The target was an EthD domain-containing protein from Bacillales, possibly one domain of a longer chain, and the binder was a 92-residue helical miniprotein. Binding effects and structures in this document were computed, and none was measured.

Target sequence: MAKLIVIYEKPKDVEGFEKHYFGIHMPLARKFPKLTGASALRVVSAQNTDREPYLVVEAEFGSADDLRAALASAEGQAVTEDVANLIPFLHRPPVILIAE

Starting binder sequence: SSAEDILRIILEQFARAIARLLRRILRRRGASREFRRRARRAVRRIFRRAFRFGGEDAFRILFAVRRAIRRNSGNPETILRLLEEIERRLQQ

Predicted structure:
Amino acid sequence: MAKLIVIYEKPKDVEGFEKHYFGIHMPLARKFPKLTGASALRVVSAQNTDREPYLVVEAEFGSADDLRAALASAEGQAVTEDVANLIPFLHRPPVILIAE
Amino acid sequence: SSAEDILRIILEQFARAIARLLRRILRRRGASREFRRRARRAVRRIFRRAFRFGGEDAFRILFAVRRAIRRNSGNPETILRLLEEIERRLQQ
Repeated sequence: MAKLIVIYEKPKDVEGFEKHYFGIHMPLARKFPKLTGASALRVVSAQNTDREPYLVVEAEFGSADDLRAALASAEGQAVTEDVANLIPFLHRPPVILIAE
Repeated sequence: SSAEDILRIILEQFARAIARLLRRILRRRGASREFRRRARRAVRRIFRRAFRFGGEDAFRILFAVRRAIRRNSGNPETILRLLEEIERRLQQ
């Protein structure tokens, strides 16, 4: 089992971010090949961090090899390319975690 | 490592997206083929150098590059100057 975890800080334009993320970005991410689970969790409390986390997104795969293949696929390229459309709403890049 | 390989793929895909954005903007502004080639080469070099700094710093650099391209989309010469300046600052 492997997870791609992305932590977005509170956007400078929350409404714009949510419209694009849930209307466009998340539908693209649902198309990852071999995706076994996905979630988007709004952060309600955080401790010991200065990044002000806002949204935690998880994409789960059966293995690290499946995750790697998903990111390298045409669908993965579309998700990564769409990050450019989220950048205008963000102060800085999200935290990206690979977990097994 | 497996994790480093996955992060490299993410960085590479992001850099490719920036290169496509740049090509579209420069074509729209009528930049010559040689000018566009020079700009693409600068982006490639920035990506390679950014990767050497590690994941978080590499993403910060690429976000800054994308922002610079978008903010200056009306001025190809300004874009190229900024890209070459970023490239130069990454030399150590």

The site comprised a helical stretch of the target from Ala64 to Phe89, the following loop through Pro94, and strand residues including Ile96 and Ile98. Its surface mixed aliphatic side chains and prolines with charged groups such as Arg68, Glu81 and Arg92. The binder met it with helices 1 and 3. Each step modified the baseline, meaning the best design up to that point.

## Step 1: Phe59→Asp, Arg60→Phe and Phe63→Ile

Three substitutions in binder helix 3 were examined together. Phe59 had rested against target Pro93 and Ile96, and Phe63 against target Ile87, Arg92, Pro93 and Pro94. Arg60 had touched target Pro93, near the like charges of Arg51 and Arg92. Predicted binding was greatly diminished, and the variant could not be placed reliably. Stripping aromatic rings from a nonpolar patch and adding a carboxylate were plausible causes, although the individual effects were not separated.

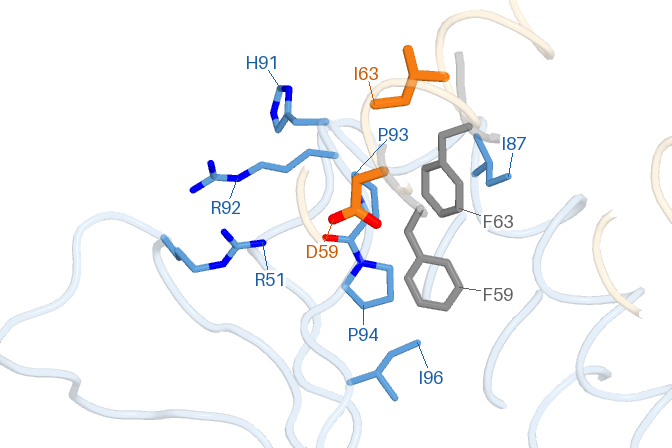
Phe63→Ile and Phe59→Asp, laid onto the baseline pose near target Ile87, Pro93 and Ile96, with old side chains gray, new ones orange and target residues blue. These views use one predicted model apiece and draw its polar contacts as dashes; the discussion ignores those that don't recur across predictions.

## Step 2: Arg60→Tyr

Binder Arg60, beside target Pro93 and the two arginines, was changed alone to tyrosine. There was reason to expect binding to be neither stronger nor weaker, and the baseline was kept. The ring lay against target Arg92 and Pro93. Removing the positive charge brought no evident benefit, suggesting that any repulsion had cost little.

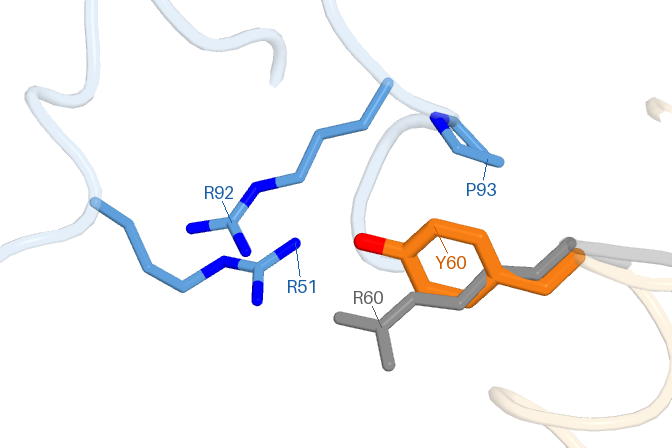
Arg60→Tyr beside target Arg51, Arg92 and Pro93.

## Step 3: Ile10→Val

Ile10 in binder helix 1, which contacted target Leu71 and Ile96, was shortened to valine. It seemed from the model that this left affinity lower, and the substitution was dropped. No dependable binding arrangement emerged. Valine is one carbon smaller and may have fallen short of filling the space between these hydrophobic residues.

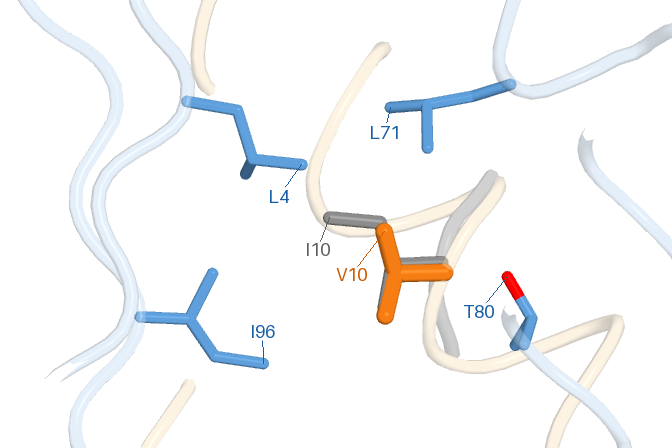
Ile10→Val among target Leu4, Leu71, Thr80 and Ile96.

## Step 4: Gln13→Phe

Phenylalanine was examined in place of binder Gln13, which lay against target Gln77 and Thr80. Computed binding was diminished, so glutamine stayed. The variant's position on the target was uncertain. A rigid ring without hydrogen-bonding groups probably suited these polar neighbors poorly.

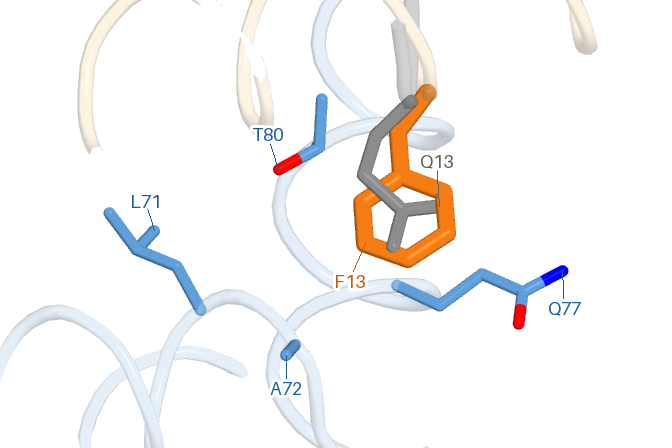
Gln13→Phe near target Leu71, Gln77 and Thr80.

## Step 5: Ile10→Ser

Binder Ile10, between target Leu71 and Ile96, was next replaced with serine. Binding was expected to be much weaker, and the baseline stood. Again the complex could not be modelled with confidence. Serine is both smaller and more polar than valine, so the larger loss was consistent with a need for hydrophobic bulk.

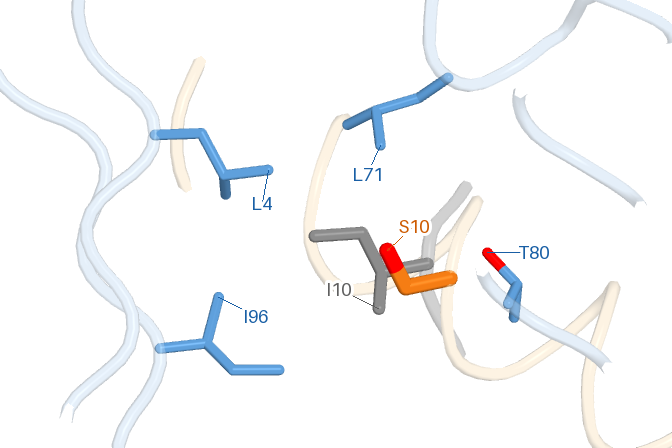
Ile10→Ser with target Leu4, Leu71, Thr80 and Ile96.

## Step 6: Arg60→Ile

Isoleucine replaced binder Arg60, the neighbor of target Arg51, Arg92 and Pro93. Predicted affinity appeared to remain about where it was, and the substitution was not adopted. Ile60 made no persistent contact with the target, which suggested that this position contributed little in the starting design.

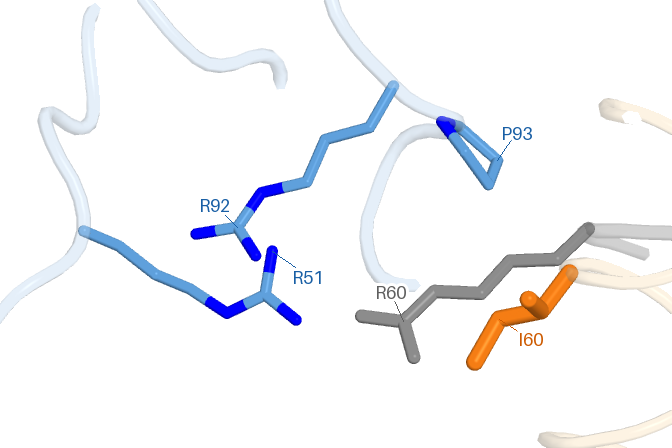
Arg60→Ile near target Arg51, Arg92 and Pro93.

## Step 7: Ile9→Gln, Phe14→Ile and Phe59→Trp

This step examined substitutions in both contacting helices. Binder Ile9 had touched target Arg68 and Leu71, Phe14 had touched target Val83 and Ile87, and Phe59 had covered target Pro93 and Ile96. Predicted binding was greatly enhanced, and all three entered the baseline.

Gln9 retained target Leu71, Ile14 met target Thr80 and Val83, and Trp59 kept the partners of Phe59. Binder Gln13 gained a hydrogen bond to target Thr80, while Phe63 reached target Leu90 and Arg66 reached target Ile87. Binder Ile10 lost target Ile96, and Glu56 lost its salt bridge to target Arg51. A smaller residue at 14 and a broader ring at 59 may have seated the helices better, but no single substitution could be credited.

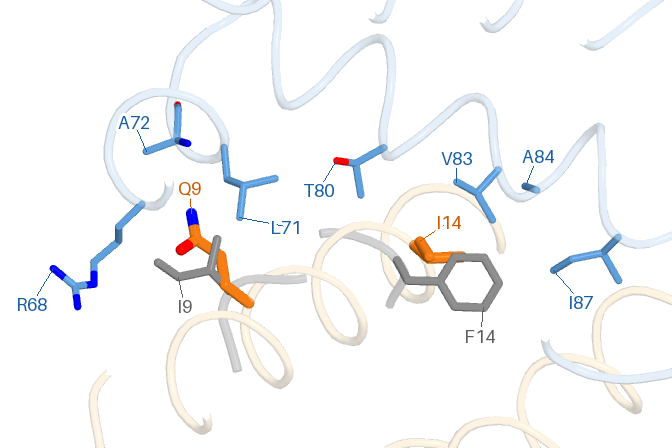
Phe14→Ile and Ile9→Gln facing target Arg68, Leu71, Thr80, Val83 and Ile87.

## Step 8: Ile18→Thr

Ile18 in binder helix 1, which only grazed target Ala84 and Ile87, became threonine. The computation gave reason to expect much weaker binding, and isoleucine was retained. Thr18 had no lasting target contact. Binder Arg66 lost its hydrogen bond to the target Ala84 backbone, while Arg70 gained one to target Asn85. The loss seemed large for such light contacts, so Ile18 may also have supported the binder's own hydrophobic packing.

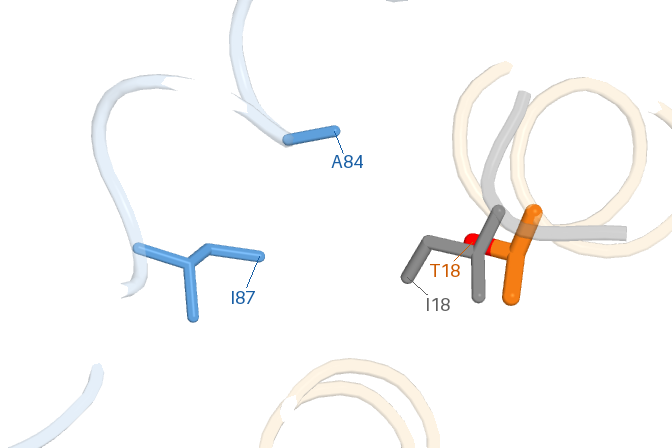
Ile18→Thr opposite target Ala84 and Ile87.

## Step 9: Arg60→Leu

Binder Arg60, by now only brushing target Pro93, was changed to leucine. Modelled affinity came out lower, leaving the baseline unchanged. Leu60 and binder Glu56 settled against target Pro93, and Arg66 hydrogen-bonded to target Asn85. However, binder Phe63 lost target Leu90 and Arg92, and Gln13 fitted less closely against target Thr80. Since tyrosine and isoleucine had been neutral in the earlier baseline, the cost probably reflected these shifts more than a need for arginine.

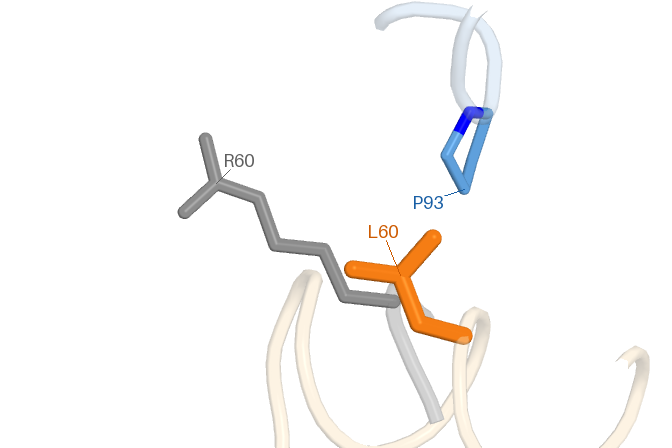
Arg60→Leu beside target Pro93.

## Step 10: Phe63→Leu

Leucine was examined at binder position 63, where phenylalanine spanned target Ile87, Leu90, Arg92 and Pro93. Predicted binding was sharply diminished, and Phe63 stayed. Leu63 reached only target Ile87. Binder Trp59 picked up target Val83, but Ile14 lost it, and other contacts also shifted. The broad ring apparently bridged the target's helix and loop in a way that a smaller aliphatic group could not.

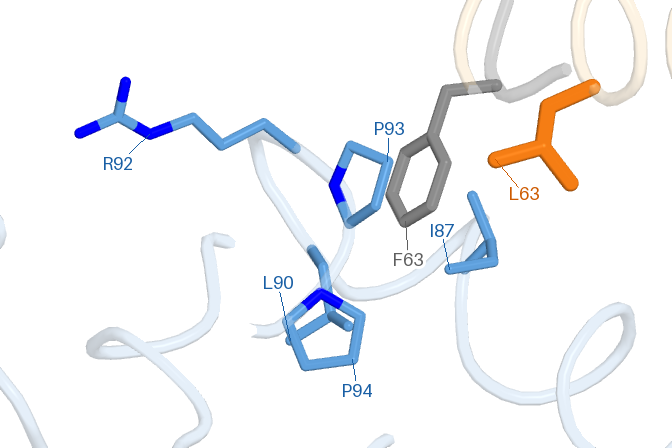
Phe63→Leu against target Ile87, Leu90, Arg92 and Pro93.

## Step 11: Leu62→Gln

Leu62 in binder helix 3, in marginal contact with target Ile87, became glutamine. Much weaker binding was expected, and the variant was set aside. Gln62 did not engage the target consistently, and binder Arg70 lost target Pro88. These changes hardly explained the size of the effect; a polar group may have disturbed packing between the binder's helices.

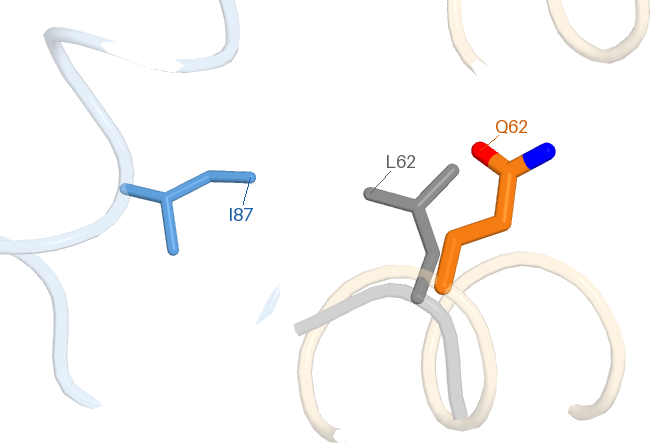
Leu62→Gln near target Ile87.

## Step 12: Ala17→Ser

Ala17 in binder helix 1, set against target Glu81, was replaced with serine. This appeared to leave computed affinity far lower, so alanine was kept. Ser17 still touched Glu81, but binder Arg67 lost a hydrogen bond to the target His91 backbone, and Arg70 lost target Pro88. The local contact offered no explanation, though serine's lower helix propensity or the cost of burying its hydroxyl could have contributed.

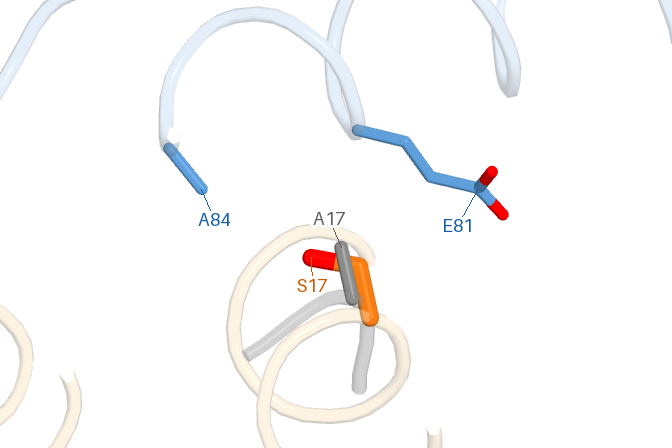
Ala17→Ser facing target Glu81 and Ala84.

## Step 13: Arg66→Gly

Glycine was examined in place of Arg66 in binder helix 3, which hydrogen-bonded to the target Ala84 backbone and leaned on Ile87. Predicted binding was enhanced, and Gly66 was carried forward.

Glycine scarcely reached target Ile87, but binder Arg67 now lay against that residue, moving away from the like charge of target Lys12 and giving up a hydrogen bond to the Leu90 backbone. Binder Phe63 gained target Pro94, and Arg24 formed a salt bridge with target Glu81. Removing a long side chain may have let the binder settle more favorably, outweighing glycine's usual cost in a helix.

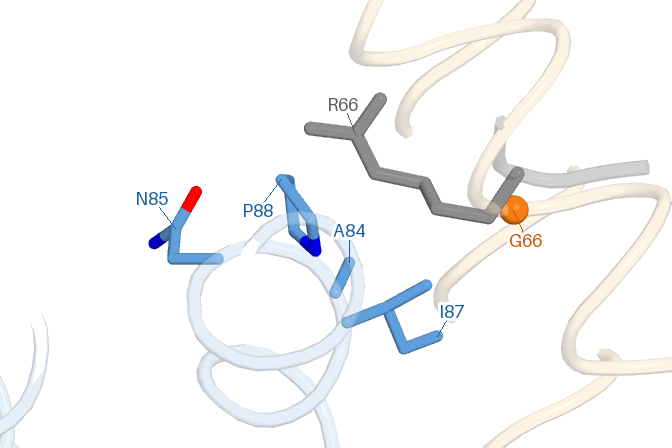
Arg66→Gly near target Ala84, Asn85, Ile87 and Pro88.

## Step 14: Arg67→Ala

Binder Arg67, resting on target Ile87, was cut back to alanine. There was reason to expect little change in binding, and the baseline was retained. Ala67 touched Ile87 only lightly, and binder Arg70 lost its hydrogen bond to the target Ala84 backbone. Neither interaction appeared essential.

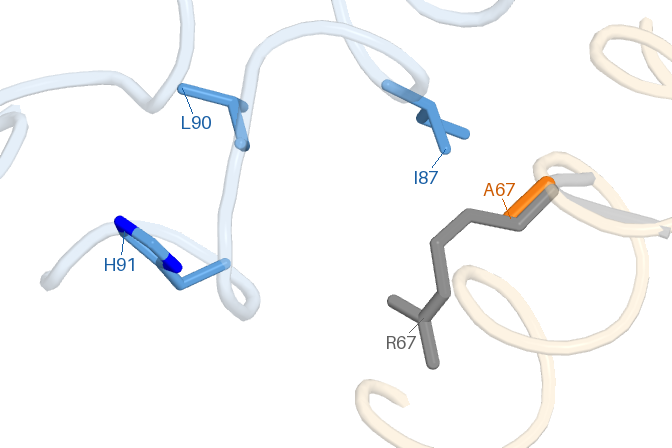
Arg67→Ala near target Ile87, Leu90 and His91.

## Step 15: Gln13→Gly

Binder Gln13, which lay against target Thr80 and hydrogen-bonded to it and to the Leu71 backbone, became glycine. Predicted affinity was left lower, and the substitution was discarded. Gly13 kept only a faint contact with Thr80. Binder Ile18 gained target Ile87, but Arg24 lost its salt bridge to target Glu81 and Arg70 drew away from target Ala84. Together with the phenylalanine result, this suggested a need for a polar side chain long enough to form hydrogen bonds here.

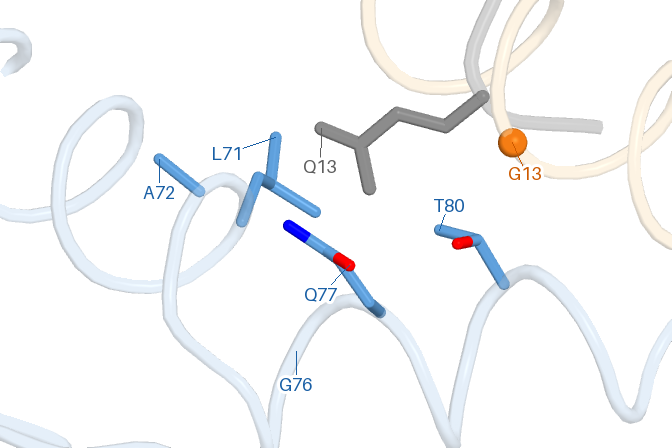
Gln13→Gly beside target Leu71, Gln77 and Thr80.

## Step 16: Arg70→Ala

Alanine was examined in place of Arg70 in binder helix 3, which contacted target Ala84, Asn85 and Pro88 and hydrogen-bonded to Asn85 and the Ala84 backbone. Computed binding was enhanced, and the variant became the baseline.

Ala70 kept only target Pro88. Neighboring binder Arg71 now met that proline and hydrogen-bonded to the target Leu90 backbone, while Gln9 and Ile10 lost contact with target Leu71 and Leu4, respectively. As at position 66, less bulk may have allowed a better fit around target Ile87 and Pro88.

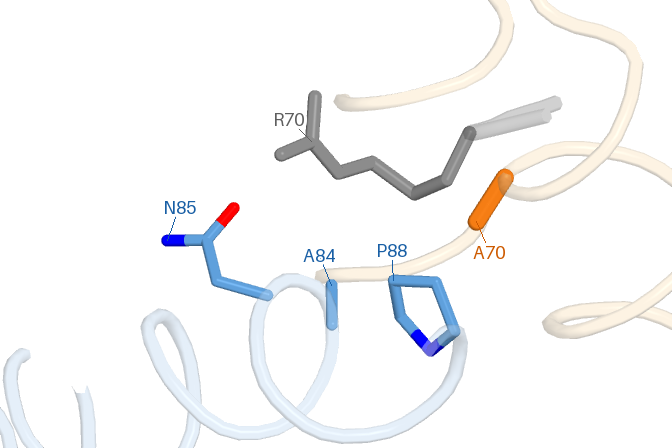
Arg70→Ala opposite target Ala84, Asn85 and Pro88.

## Step 17: Asp5→Phe, Trp59→Val and Arg67→Tyr

Three binder residues were replaced together. Asp5 had skimmed target Arg68, and Arg67 had hydrogen-bonded to the target His91 backbone. Trp59 had covered target Pro93, Pro94 and Ile96 and hydrogen-bonded to the Pro94 backbone. Binding was expected to be weaker, and none was adopted.

Phe5 lay against target Arg68, and Tyr67 contacted target Lys12, Ile87 and Pro88, hydrogen-bonding to the lysine. Val59 retained only target Pro93, and binder Arg71 lost its bond to the target Leu90 backbone. Losing the indole was a plausible cause, but this was not tested alone.

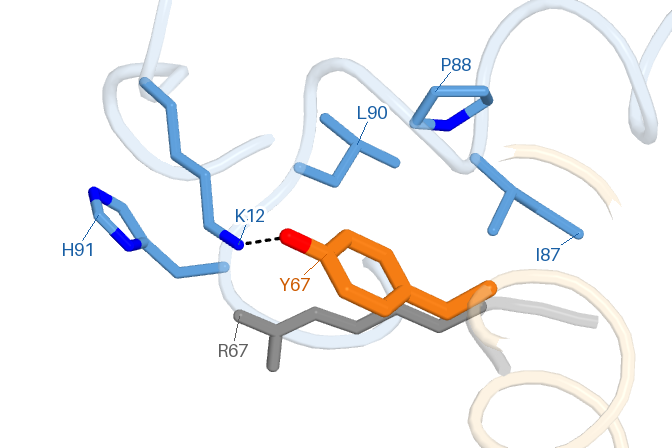
Arg67→Tyr among target Lys12, Ile87, Pro88, Leu90 and His91.

## The resulting design and the target's preferences

The best design came from step 16 and carried Ile9→Gln, Phe14→Ile, Phe59→Trp, Arg66→Gly and Arg70→Ala. It was predicted to bind far better than the starting design, with a confidently modelled interface.

Final binder sequence: SSAEDILRQILEQIARAIARLLRRILRRRGASREFRRRARRAVRRIFRRAFRFGGEDAWRILFAVGRAIARNSGNPETILRLLEEIERRLQQ

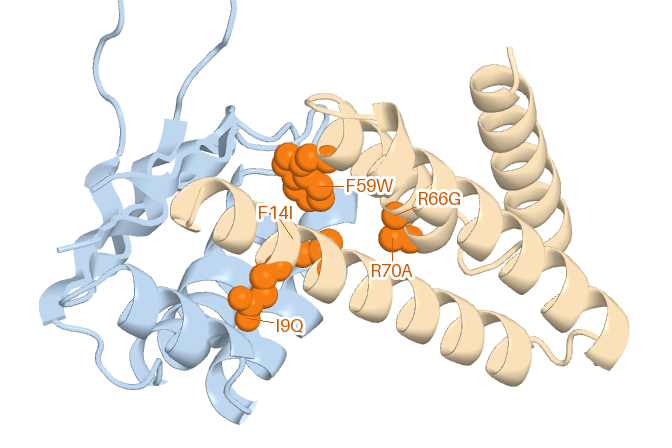
The whole final complex, with the target pale blue, the binder pale orange and side chains that differ from the start as orange spheres.

On binder helix 1, the predictions favored a full-sized hydrophobic residue at 10 against target Leu71 and Ile96, glutamine at 13 for hydrogen bonds to target Thr80 and the Leu71 backbone, and alanine at 17 facing target Glu81. In the final model, binder Ile6 and Ile14 extended the nonpolar surface, and Arg20 and Arg24 paired with target Glu81.

On helix 3, they favored aromatic coverage of the target's proline-rich loop, most clearly through Phe63. Trp59, like Gln9 and Ile14, was supported only as part of a combination. Small residues were preferred to arginine at 66 and 70, near target Ala84 to Pro88, even at the cost of hydrogen bonds. Replacements at 60 and 67 offered no gain.

The predictions argued against shrinking binder Ile10 or Phe63, placing phenylalanine or glycine at 13, and introducing polar side chains at 17, 18 or 62, even though the last two touched the target only lightly.